# A nanobody against a bacterial nucleotidyl transferase domain

A leucine at the end of a helix is the landmark of this site on the target, a bacterial polymerase nucleotidyl transferase domain-containing protein. Beside it, a nonpolar patch stretches toward a strand near the C terminus.

Target sequence: MPICQRHGIHRLSAFGSRTKGTARPDSDLDLLVEFEPGQVPGLIGLSAIEIELTEALGVKVDLRTAQELSPYFREDVLRQAQVVYDASGRAP

Starting nanobody: QLQLVESGGGLVQAGGSMRLSCAASRNIGDTLVGWHRQAPGKQRELVAKILFLIGLYADSVKGRFTISRDNTKNTVYLQMNSLKVEDTAVYYCAASEDGLTYDYWGQGTQVTVSS

That leucine is target Leu57, and the binder's CDR2 surrounds it with Lys49, Leu51, Ile54 and Leu56. Binder Phe52 and Leu53 meet the strand at target Val84, while Asp30 of CDR1 rests against target Pro2 and Tyr85. All structures and effects here come from computation, not from experiment. Each variant is built on the running best and compared with it.

## The CDR3 margin

Gly99Phe is predicted to be damaging. Binder Gly99 only grazes target Glu55 and Ala56, and with phenylalanine the complex cannot be modelled reliably. The ring may lack room, or the loop may need glycine's flexibility.

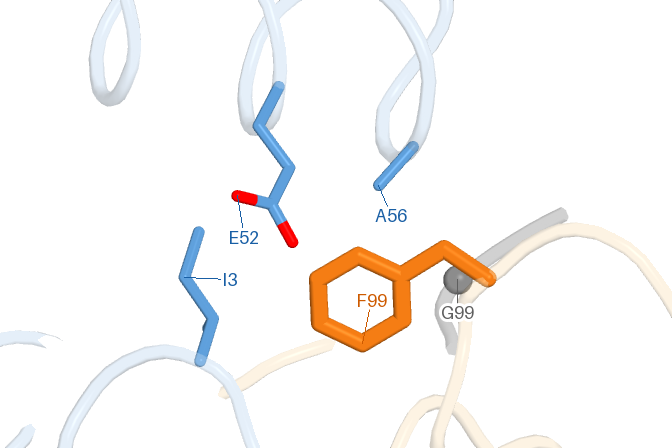
Gly99Phe near target Ile3, Glu52 and Ala56, with the old residue in gray, the new in orange and the target in blue. In every panel, a dashed line is a polar contact in that particular model; the text counts only contacts that most of the models share.

## CDR2 and the nonpolar patch

Phe52Ile with Leu53Gly is predicted to be damaging. Binder Phe52 lies against target Cys4, Leu12, Leu53, Val84 and Tyr85, while binder Leu53 touches Val84 and Pro92 and shares a backbone hydrogen bond with Val84. The variant has no dependable placement, perhaps because both substitutions remove nonpolar surface.

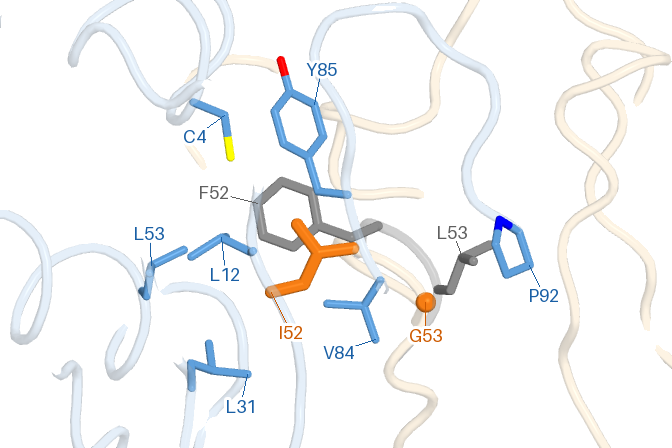
Phe52Ile and Leu53Gly with target Leu12, Val84, Tyr85 and Pro92.

Combining Lys49Tyr and Phe52Met is predicted to be strongly damaging. Binder Lys49 hydrogen-bonds to the backbone of target Ala56 and Leu57, a role tyrosine may fill poorly, and methionine replaces a rigid ring with a flexible chain. No clear binding mode emerges, and neither substitution can be blamed alone.

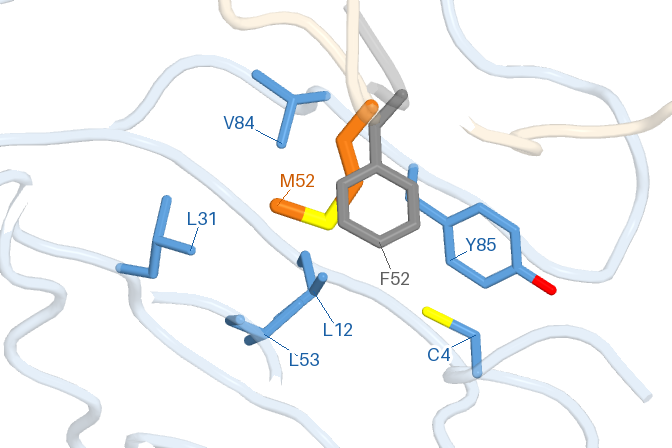
Phe52Met, overlaid on the earlier pose, among target Cys4, Leu12 and Tyr85.

For Leu53Gly with Thr101Ser, the predicted effect is severely damaging. Binder Thr101, in CDR3, has no lasting contact to lose, so suspicion falls on the glycine, which could loosen the backbone facing target Val84. The variant's structure is too uncertain to confirm this.

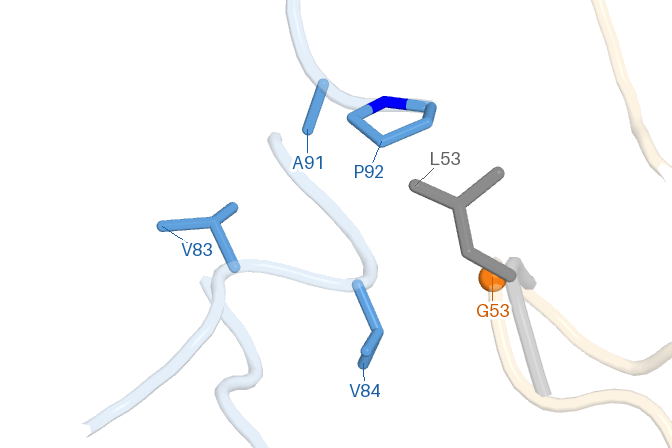
Leu53Gly beside target Val83, Val84, Ala91 and Pro92.

Phe52Leu paired with Leu53Gly is predicted to be highly damaging. Both side chains facing target Val84 shrink, and the nanobody finds no settled position. Every variant containing Leu53Gly fares poorly, which suggests that this position needs a side chain, although the substitution is never tested alone.

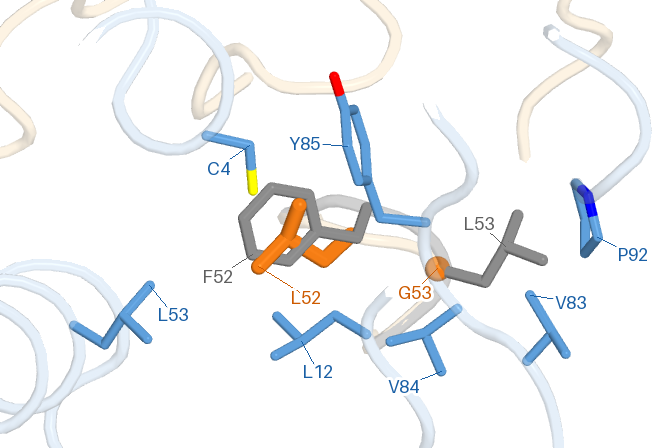
Phe52Leu and Leu53Gly with target Leu12, Val84 and Tyr85.

Leu51Ser is predicted to be strongly damaging. Binder Leu51 sits against target Leu57, whereas the serine variant yields no trustworthy complex. A small polar group is probably a poor cover for the target's greasy side chain.

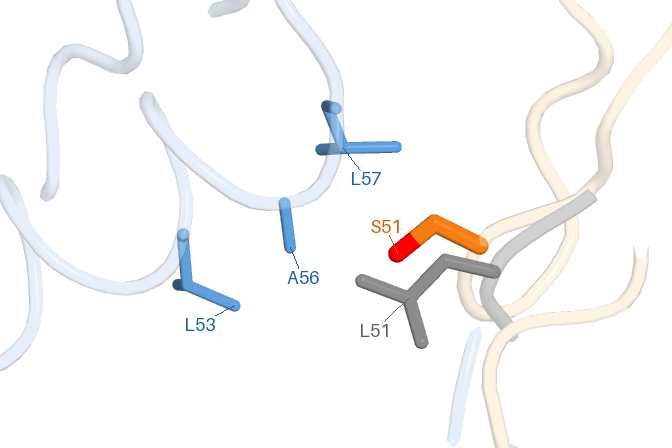
Leu51Ser, overlaid on the earlier pose, near target Leu53, Ala56 and Leu57.

At the same position, Leu51Phe is predicted to be severely damaging. The leucine-to-leucine contact again gives way to an uncertain pose. Phenylalanine is nonpolar too, so shape presumably matters as well as hydrophobicity. The starting design remains the running best.

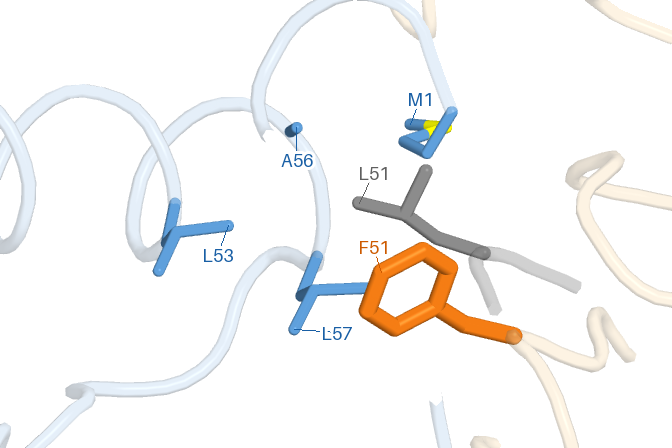
Leu51Phe near target Met1, Leu53, Ala56 and Leu57.

## The helix end and the CDR1 flank

Gly29Ala together with Leu56Val is predicted to be advantageous, and becomes the running best. Binder Ala29 brushes target Arg90 as well as Tyr85, which glycine already grazed. Binder Val56 keeps the contact with target Leu57 but gives up Val59. Elsewhere, binder Asp30 gains target Cys4, and binder Leu53 loses target Pro92. Alanine may steady CDR1, but these small shifts do not clearly explain the gain.

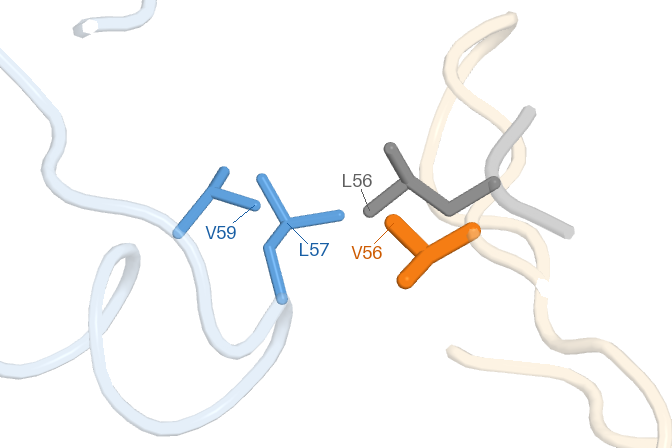
Leu56Val beside target Leu57 and Val59.

Lys49Leu is predicted to be highly damaging. Leucine could in principle still touch target Leu57, but its side chain cannot replace lysine's hydrogen bonds, and no reliable complex results. Helix ends expose backbone carbonyls that welcome a positively charged donor, which may explain why both replacements of Lys49 fare badly.

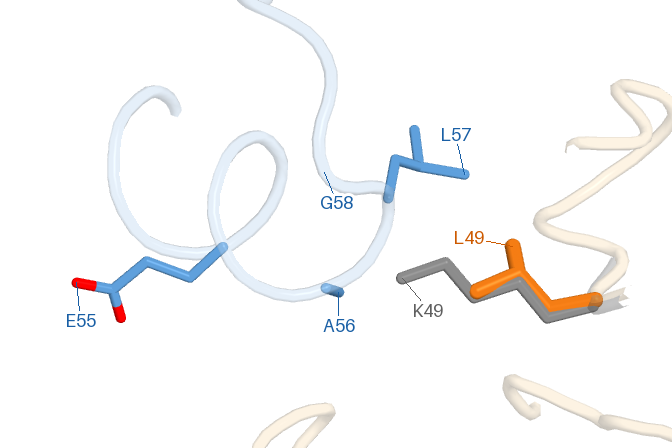
Lys49Leu, overlaid on the earlier pose, by target Ala56, Leu57 and Gly58.

In CDR1, Ile28Arg is predicted to be advantageous. Isoleucine makes no consistent contact, whereas arginine lies along target Gln5 and hydrogen-bonds to Tyr85. Its length and polar tip seem suited to this polar rim of the patch. Arg28 is carried forward.

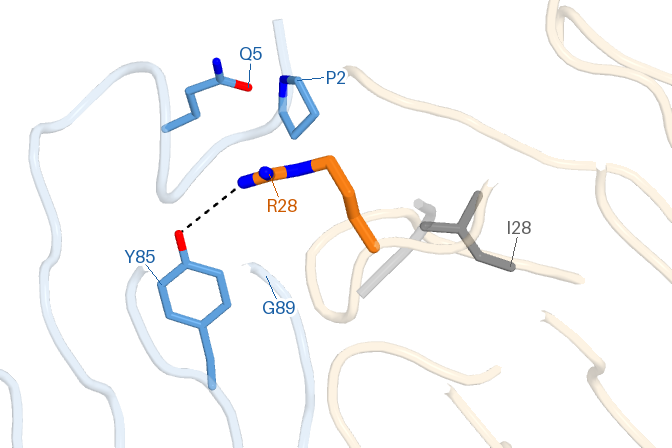
Ile28Arg with target Pro2, Gln5, Tyr85 and Gly89.

Arg28Ile combined with Leu53Arg is predicted to be damaging. Binder Arg53 preserves leucine's contact with target Val84 and also reaches Pro92, hydrogen-bonding to its backbone. Position 28, however, loses target Gln5 and Tyr85. Given the preceding variant, that loss is a likely cause, and the worth of Arg53 itself remains open.

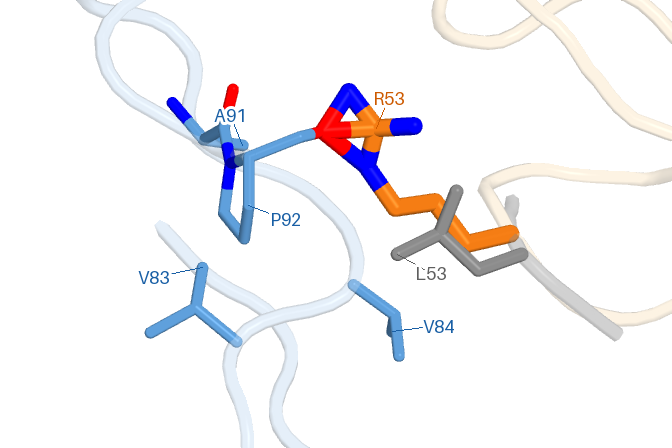
Leu53Arg beside target Val84, Ala91 and Pro92.

## Between the helix and the strand

Leu51Val is predicted to be strongly damaging. Valine is shorter and branches closer to the backbone, so it may fail to reach target Leu57; the model offers no firm placement. Polar, aromatic and smaller aliphatic replacements all fall well short of leucine here.

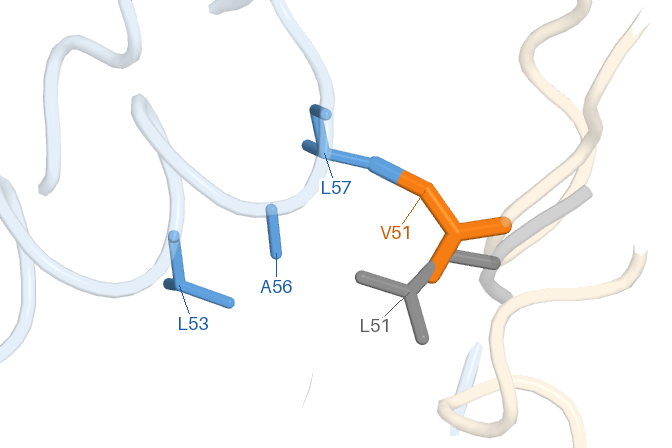
Leu51Val near target Leu53, Ala56 and Leu57.

The pair Ala29Thr and Phe52Leu is predicted to be advantageous, and both join the running best. Where alanine only skimmed target Val84 and Tyr85, binder Thr29 hydrogen-bonds to the Val84 backbone, pairs its own backbone with that of Gly89 and leans on Arg90. Binder Leu52 retains only target Leu12 and Val84 from the ring's partners. The new hydrogen bonds may outweigh the lost packing, though the two effects are not separated. Phe52Leu fared badly alongside Leu53Gly, a warning against judging one substitution from a pair.

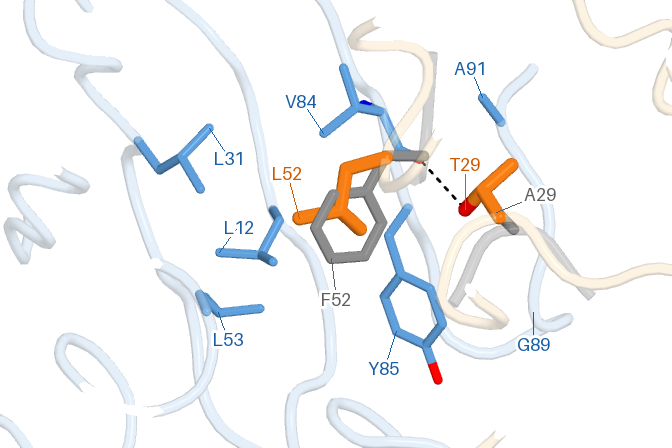
Phe52Leu and Ala29Thr with target Leu12, Val84, Tyr85 and Gly89.

Leu52Trp is predicted to be severely damaging. Tryptophan adds target Cys4, Leu31, Leu53 and Tyr85 to leucine's contacts, but binder Arg28 loses its hold on target Pro2, Gln5 and Tyr85. The bulky ring may shift CDR1, so richer packing at one spot can cost the interface as a whole.

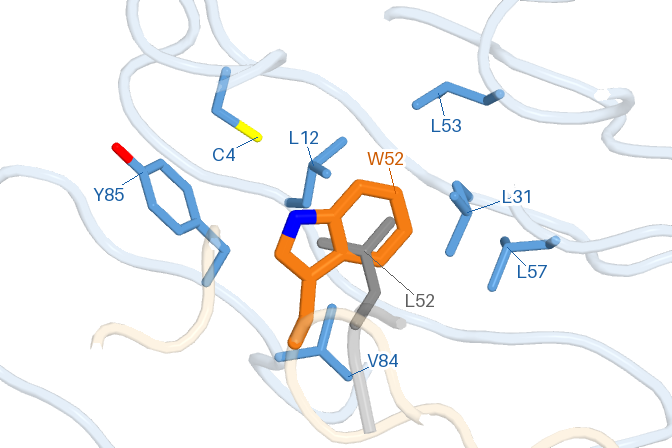
Leu52Trp among target Cys4, Leu12, Leu31, Val84 and Tyr85.

## Across the CDR loops

Arg28Thr with Leu100Tyr is predicted to be highly damaging. Binder Tyr100 turns a glancing approach to target Glu55 into packing and a hydrogen bond, while binder Asp30 gains target Ile3 and binder Leu52 gains Tyr85. Yet Thr28 keeps none of arginine's contacts, and binder Thr29 lets go of target Val84, Gly89 and Arg90. The gains apparently cannot repay these CDR1 losses.

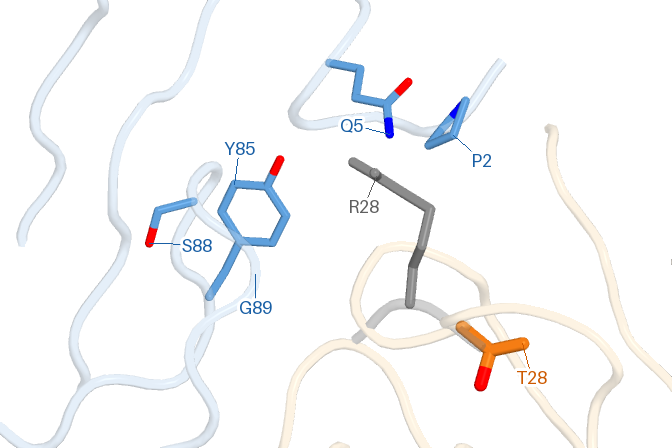
Arg28Thr near target Pro2, Gln5, Tyr85 and Gly89.

Together, Leu53Ile and Asp98Tyr are predicted to be strongly damaging. Binder Leu53 touches target Val84 and Ala91, and binder Asp98 sits just within reach of target Ile3, Arg6 and Glu52. Branching might disturb CDR2, or the negative charge near Arg6 might be missed, but without a credible pose the cause is unresolved.

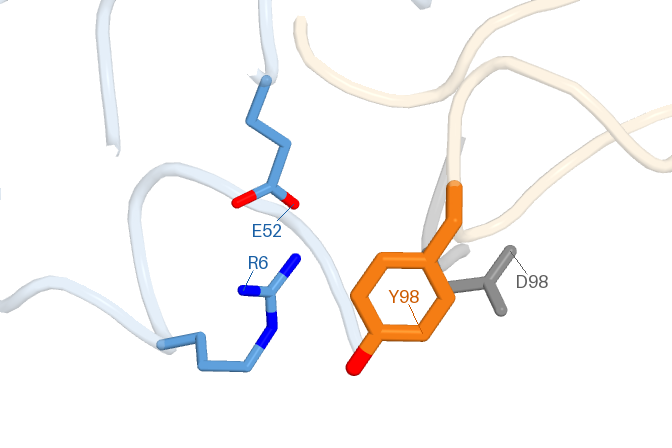
Asp98Tyr near target Arg6 and Glu52.

For Leu52Met with Val56Tyr, the predicted effect is severely damaging. The original side chains meet target Leu12 and Val84, and target Leu57, respectively; their replacements cannot be placed with confidence. Tyrosine may crowd the helix end, and methionine may fit the patch less snugly.

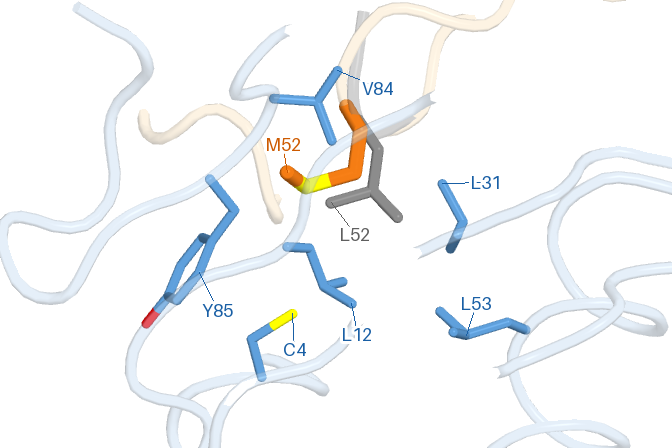
Leu52Met, overlaid on the earlier pose, among target Leu12, Leu31 and Val84.

Arg28Leu with Glu97Tyr is predicted to be highly damaging. Binder Leu28 makes no stable contact, and Tyr97 trades glutamate's packing against target Pro2 for faint touches around the target's N terminus. Binder Leu52 gains target Cys4 and Tyr85, and binder Val56 gains Val59, but Thr29 again loses its partners. The repetition suggests that Arg28 helps hold its neighbour in place.

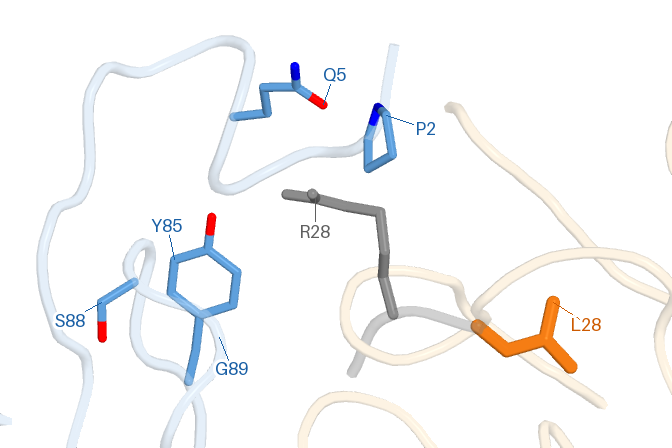
Arg28Leu near target Pro2, Gln5, Tyr85 and Gly89.

## The whole interface

The best design overall carries Ile28Arg, Gly29Thr, Phe52Leu and Leu56Val. It is predicted to be far better than the start, with a confidently modelled interface.

Final nanobody: QLQLVESGGGLVQAGGSMRLSCAASRNRTDTLVGWHRQAPGKQRELVAKILLLIGVYADSVKGRFTISRDNTKNTVYLQMNSLKVEDTAVYYCAASEDGLTYDYWGQGTQVTVSS

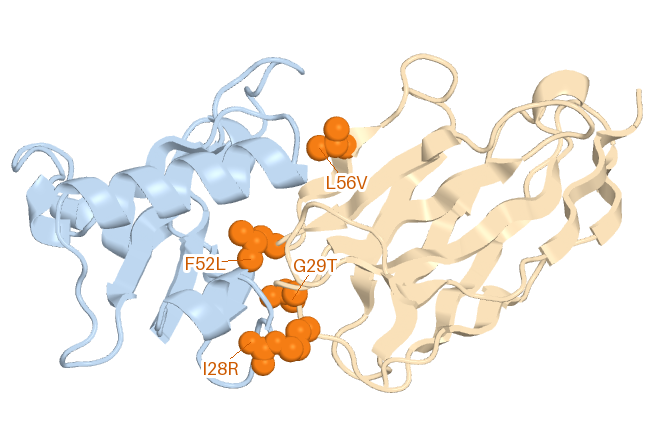
The final complex, with the target in pale blue, the binder in pale orange and side chains that differ from the start as orange spheres.

The predictions favor a CDR2 of moderately sized aliphatic residues: Leu51 and Val56 against target Leu57, Leu52 against target Leu12 and Val84, and Leu53 against target Val84 and Ala91. Binder Ile54, never varied, covers target Leu29 and Leu57.

Around that core, they favor hydrogen-bonding side chains: Lys49 at the target's helix end, Arg28 reaching target Tyr85, and Thr29 on the backbone of target Val84. Binder Asp30 and framework Asn71 add hydrogen bonds to the target backbone, though their importance is untested.

The predictions argue against replacing binder Lys49, Leu51 or Arg28, and against tryptophan at 52 or glycine at 53. Every variant that adds an aromatic residue to CDR3 also fares worse, although only Gly99Phe is tested alone. Extra contacts are not favored when they come at the expense of the CDR1 hydrogen bonds.